Tuning a nanobody against a Clavibacter BON domain-containing protein

The target, a BON domain-containing protein from Clavibacter or possibly one domain of it: MTLTGAVEWQYERAAARCAIAGLTGVSAVVNDITLNQRLASTQTAGHIRAALIRNATIDAAHVHVTTAGTTVTLAGRVRSHAERQQAESTAWASPHVERVLNDIVVGR

The starting nanobody: QVQLQESGGGLVQPGGSLRLSCAASGTSFRLLNVGWYRQAPGKERELVASIFDSGETDYAESVEGRFTISRDNVKNTLYLQMNSLKPEDTAMYYCRDFDRDSWGQGTQVTVSS

Computed backbone of the complex, before any changes:
Amino acid sequence: MTLTGAVEWQYERAAARCAIAGLTGVSAVVNDITLNQRLASTQTAGHIRAALIRNATIDAAHVHVTTAGTTVTLAGRVRSHAERQQAESTAWASPHVERVLNDIVVGR
Amino acid sequence: QVQLQESGGGLVQPGGSLRLSCAASGTSFRLLNVGWYRQAPGKERELVASIFDSGETDYAESVEGRFTISRDNVKNTLYLQMNSLKPEDTAMYYCRDFDRDSWGQGTQVTVSS
Repeated sequence: MTLTGAVEWQYERAAARCAIAGLTGVSAVVNDITLNQRLASTQTAGHIRAALIRNATIDAAHVHVTTAGTTVTLAGRVRSHAERQQAESTAWASPHVERVLNDIVVGR
Repeated sequence: QVQLQESGGGLVQPGGSLRLSCAASGTSFRLLNVGWYRQAPGKERELVASIFDSGETDYAESVEGRFTISRDNVKNTLYLQMNSLKPEDTAMYYCRDFDRDSWGQGTQVTVSS
């Protein structure tokens, strides 16, 4: 089964896959849903980093956020895979992001 | 457009050392938030080491203690010193500028006896 269309947010695209994957008779899901076009902002990296710092479940001291257009790169180090996932979700919450490259290392 | 150019790769025996270099051409921007990646045949590209504008560095667990990333701000050049090389370090090595999402073309490192 192939999903197509356009949504505003990454979580909507992910939720569509999850909703279909559980249906009886569905053996495979191809998710070709795209995000609506976004405009770049020079303040995107700063806003994402501020959001990471406000999140008590993430130790953001060693997380680095950089942007090139609408692409965000997350790099540095966190202590758990859960924190790595939360950092990625925070970047996807920005209305100026179309792509997230998550290069965070999980370690001590 | 910015072009990054890696150099310093080659064939080396296990336990040997290499120093990779990455230079920017075509503009007068500074390499600030940058990293080294590698890709072995049949594997996904992975981050090996990164250095940030603050001077903070991070390393993949597989290379920590053996590899050292550094930056010469005068020459605007990124380096990767690779010591105690192992056959599993064999890969194409790429530098990347995080601020511009720019990649070099790569330099081959081959570790074999």

Residues are numbered sequentially along each chain, not by an antibody scheme. Every structure and binding outcome here is computed rather than measured.

The site is a patch of strands and adjoining loops. From the nanobody's CDR2 loop, Phe52 rests on the target's His64, Ala75 and Gly76, while Glu56 hydrogen-bonds to target His62 and His64. Nanobody residues Asp58, Tyr59 and Glu64 engage the target's Arg77. From CDR3, Phe98 covers target Thr66 and Thr73, and Arg96 reaches target Thr73 and Asp103. The nanobody's framework residues Tyr37 and Leu47 also meet that aspartate.

Each variant is built on the best design so far, the working design, and compared with it.

What does D101W do in CDR3?

Result: Computed binding goes down. Asp101 only grazes the target's Ala68, Thr71 and Leu101, and with tryptophan the complex has no reliable pose. This edge may not accommodate so large a ring.

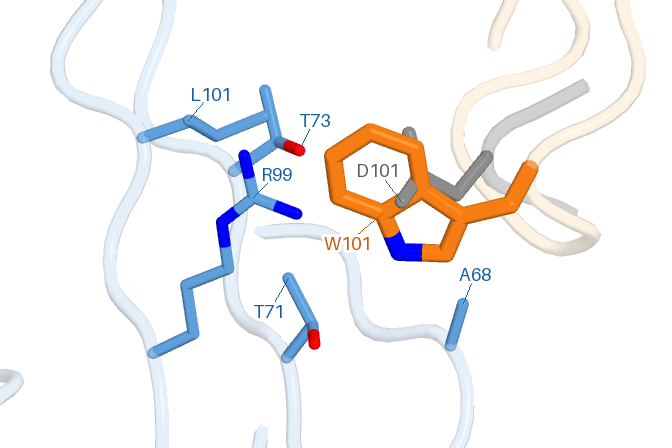
D101W beside target Ala68, Thr71 and Leu101, with the old side chain gray, the new one orange and target residues blue. The close-ups each come from a single predicted structure, whose polar contacts are dashed; the description keeps to bonds found in a majority of the models.

What about reversing a CDR2 charge with E56R?

Result: The variant underperforms in silico and cannot be placed with confidence. Glu56 can accept hydrogen bonds from the target's His62 and His64, a role that arginine, a positively charged donor, probably cannot fill.

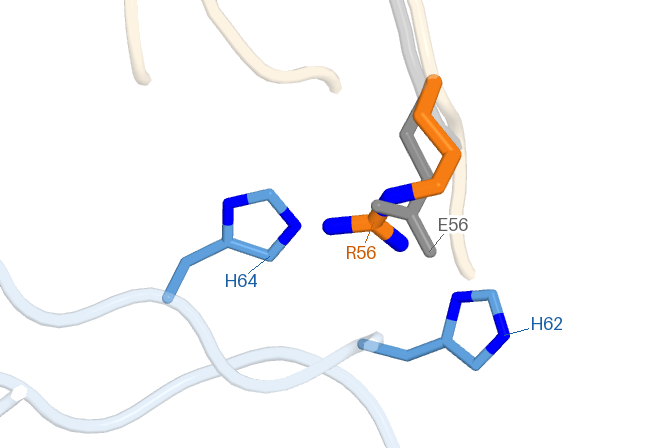
E56R laid onto the earlier design's pose, with target His62 and His64.

How do S28F, F29S and F98W fare together?

Result: The modelled interaction gets weaker, and the pose becomes uncertain. Neither CDR1 position contacts the target steadily, whereas Phe98 lies against target Thr66 and Thr73. Tryptophan may crowd them, but the mutations' effects cannot be separated.

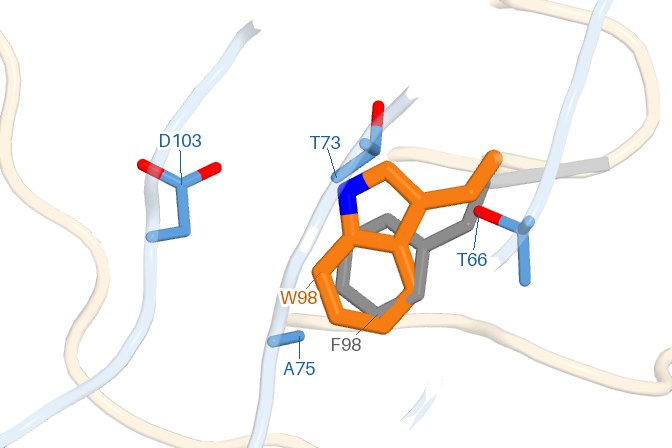
F98W with target Thr66, Thr73, Ala75 and Asp103.

What comes of combining Y59P, F98L and D99E?

Result: This set is predicted to diminish binding. Tyr59 has a backbone hydrogen bond to the target's Arg77, while Phe98 and, more loosely, Asp99 sit by target Thr66. The variant has no dependable pose. Proline could strain the backbone, or leucine could fit poorly.

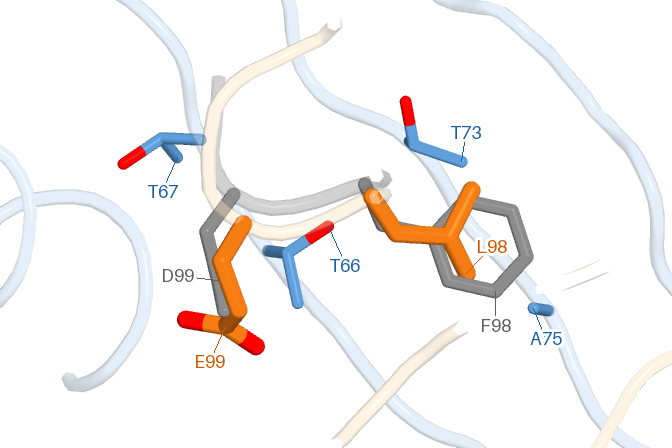
F98L and D99E with target Thr66, Thr67, Thr73 and Ala75.

Do S54T, D58N and D99N make a difference?

Result: Computed binding goes up, and all three enter the working design. Position 58 trades its salt bridge with the target's Arg77 for a hydrogen bond to the backbone of target Gly76. Asn99 settles against target Thr66, and Thr54 stays peripheral. Elsewhere, the nanobody loses Asn33's packing on target Thr66 and Tyr59's backbone bond. Neutral amides may suit these uncharged partners better than carboxylates do, though no mutation can be credited alone.

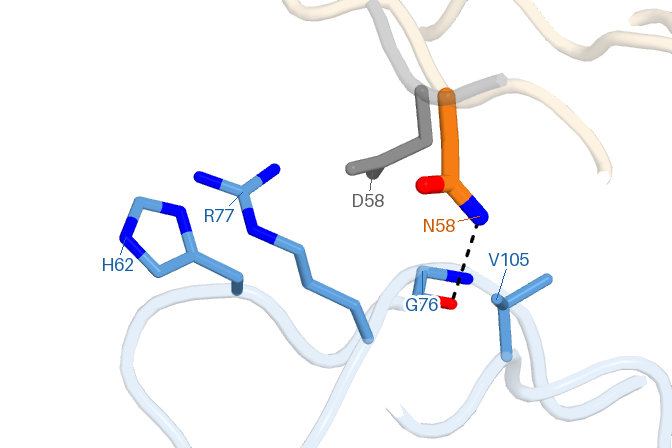
D58N with target His62, Gly76, Arg77 and Val105.

What happens with T57Y in CDR2?

Result: Predicted binding is about level, so Thr57 stays. Neither side chain holds a contact with the target, and the closer packing of nanobody Thr54 on target His64 brings no clear benefit.

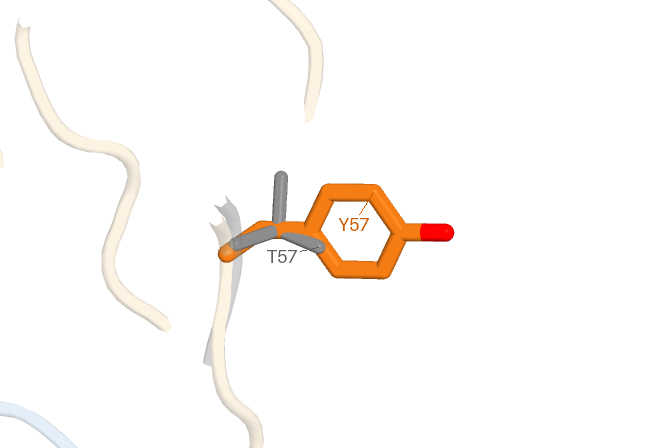
T57Y, with no target residue near enough to draw.

How does an aromatic ring do at position 56, as E56F?

Result: The modelled interaction gets much weaker, with no trustworthy pose. Phenylalanine cannot reproduce glutamate's hydrogen bonds to the target's His62 and His64. Together with E56R, this suggests that the histidines favor an acceptor.

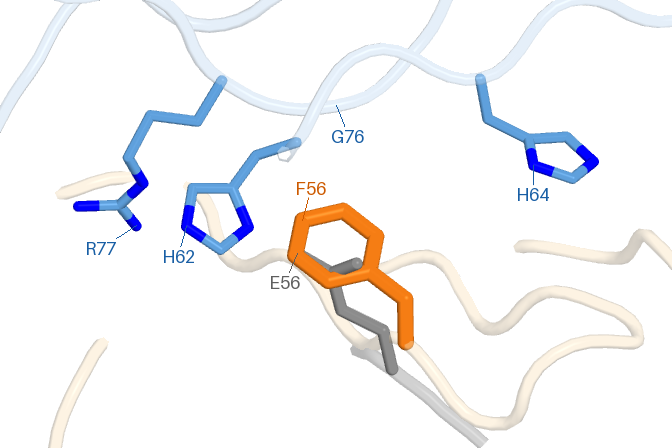
E56F with target His62, His64, Gly76 and Arg77.

What is the effect of F52I, Y59R and R96K?

Result: The variant is far inferior by the score, and its placement is unresolved. It gives up Phe52's ring against target His64, Ala75 and Gly76, and the arginine that hydrogen-bonds to target Thr73. Either loss could matter, as could the new charge at position 59, where tyrosine only brushes target Val105.

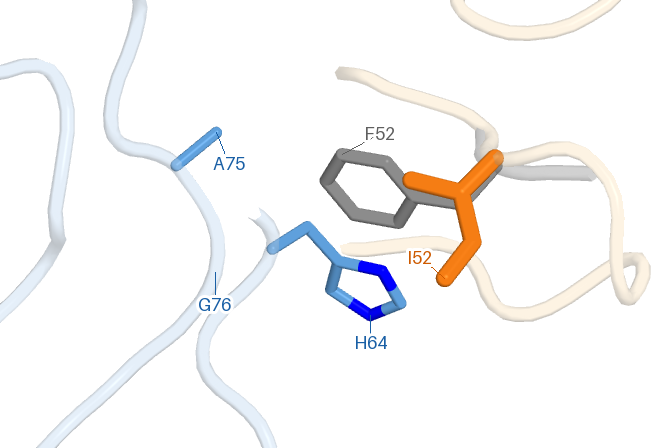
F52I laid onto the earlier design's pose, with target His64, Ala75 and Gly76.

And R100W in CDR3?

Result: It underperforms the working design in silico. Both side chains merely skim the target's Ala68, but the packing on target Thr66 passes from nanobody Asn99 back to Asn33. The cost may come indirectly, through a shift of the loop.

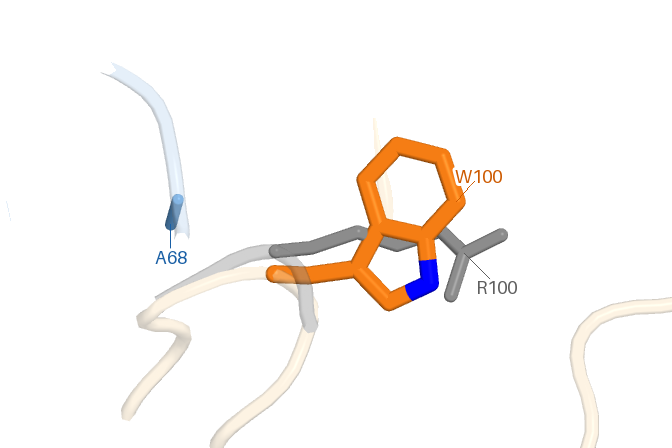
R100W beside target Ala68.

What does F29S do on its own?

Result: It is predicted to boost binding, and Ser29 joins the working design. Neither residue makes a steady target contact, so the contacts do not explain the gain. The earlier loss with S28F and F98W probably came from those companions, although the background has since changed.

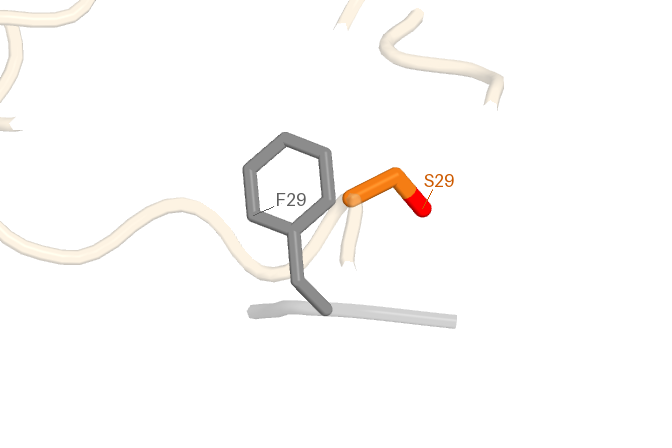
F29S, with no target residue close enough to show.

How does the design respond to F52H, N99T and R100I?

Result: Computed binding goes down sharply, and no convincing pose emerges. Histidine puts a smaller, polar ring where Phe52 meets target His64, Ala75 and Gly76. The CDR3 mutations, near target Thr66 and Ala68, may share the responsibility.

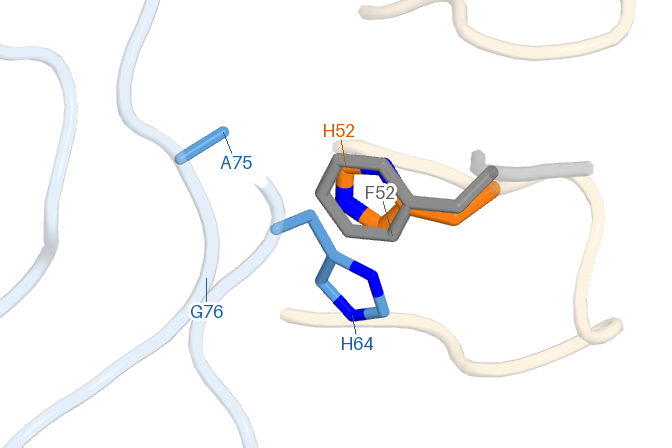
F52H with target His64, Ala75 and Gly76.

What about N33F in CDR1?

Result: This variant underperforms by a wide margin in silico. Asn33 makes only glancing contact with the target's Thr66, and the phenylalanine version cannot be positioned reliably. There may be too little room for a ring.

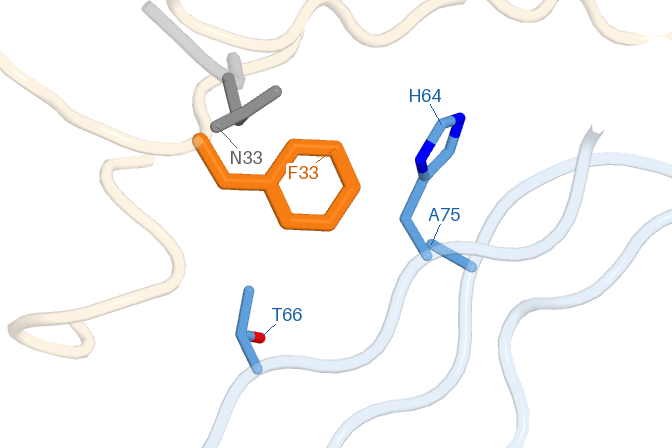
N33F with target His64, Thr66 and Ala75.

What happens when F98M swaps a ring for a flexible chain?

Result: The modelled interaction gets stronger, and Met98 is carried forward. It covers the same target residues as phenylalanine, Thr66 and Thr73, so the contacts alone do not explain why. An unbranched chain may mold better to the threonines. That fits the losses with tryptophan and leucine, though both came with other mutations.

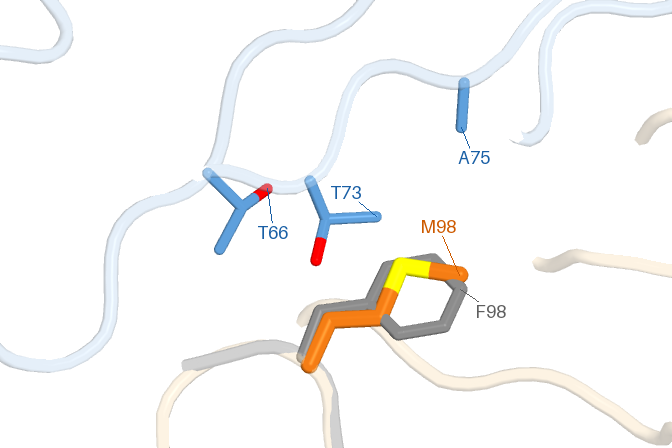
F98M with target Thr66, Thr73 and Ala75.

Where do F52S, Y59F and D101P lead?

Result: They are predicted to diminish binding greatly, leaving the pose in doubt. Tyr59 and Asp101 touch the target only lightly, so one suspect is serine, too small to replace Phe52 across target His64, Ala75 and Gly76. Proline may also distort CDR3.

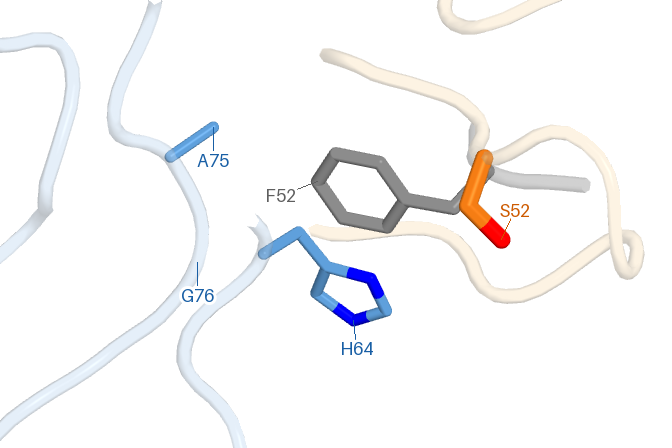
F52S laid onto the earlier design's pose, with target His64, Ala75 and Gly76.

What do N58R, Y59G and N99S do as a group?

Result: By the score, the combination is far inferior, and it has no settled pose. In the working design, Asn58 hydrogen-bonds to the target's Gly76 backbone and Arg77 and lies against target Val105. Arginine there could be repelled by Arg77. Glycine may also loosen the backbone, and serine may fall short of target Thr66.

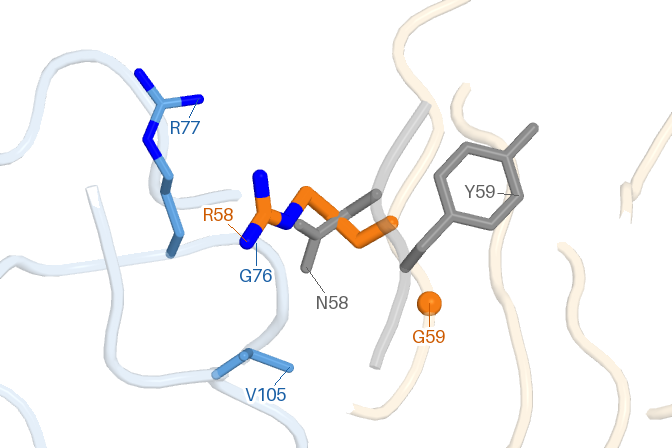
N58R and Y59G with target Gly76, Arg77 and Val105.

What does the added hydroxyl of F52Y do?

Result: Computed binding goes down steeply. Tyr52 still rests on the target's His64 and Ala75, but it hydrogen-bonds to the backbone of target Gly76 instead of packing there. The new bond may not repay the cost of stripping water from the hydroxyl.

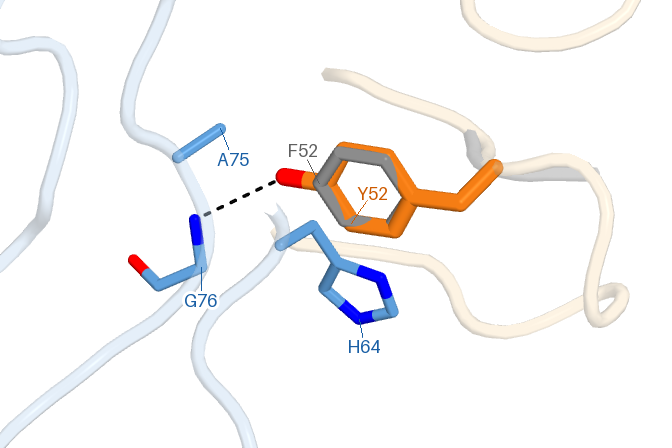
F52Y with target His64, Ala75 and Gly76.

The best design overall carries F29S, S54T, D58N, F98M and D99N. It far outperforms the starting nanobody in silico, and its interface is predicted with moderate confidence.

Its sequence: QVQLQESGGGLVQPGGSLRLSCAASGTSSRLLNVGWYRQAPGKERELVASIFDTGETNYAESVEGRFTISRDNVKNTLYLQMNSLKPEDTAMYYCRDMNRDSWGQGTQVTVSS

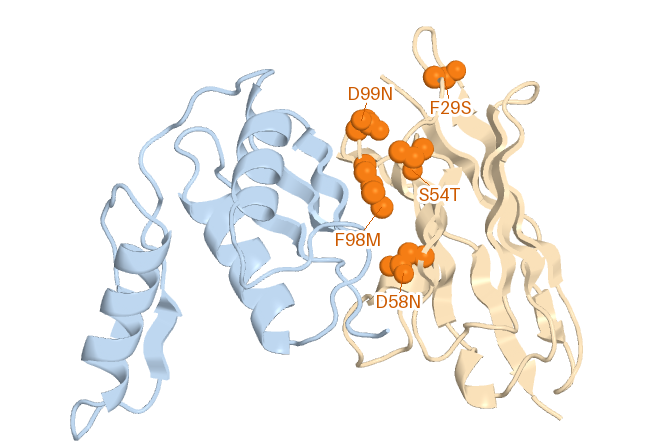
The final complex, with the target pale blue, the nanobody pale orange and side chains that differ from the start as orange spheres.

For this target, the predictions favor a nonpolar phenyl ring at nanobody position 52, over target His64, Ala75 and Gly76, and an acceptor such as glutamate at 56, facing target His62 and His64. They prefer flexible methionine at 98, over target Thr66 and Thr73. Asparagines at 58 and 99 appear to suit target Gly76 and Thr66, though that evidence comes from combined mutations, and serine is favored at 29, away from the contacts. The nanobody's Tyr37, Leu47 and Arg96 around target Asp103, and its Glu64 opposite target Arg77, complete the modelled interface, but none is tested alone.

The predictions argue against large aromatics at nanobody positions 33, 100 and 101, against arginine or phenylalanine at 56, and against replacing Phe52, even with tyrosine.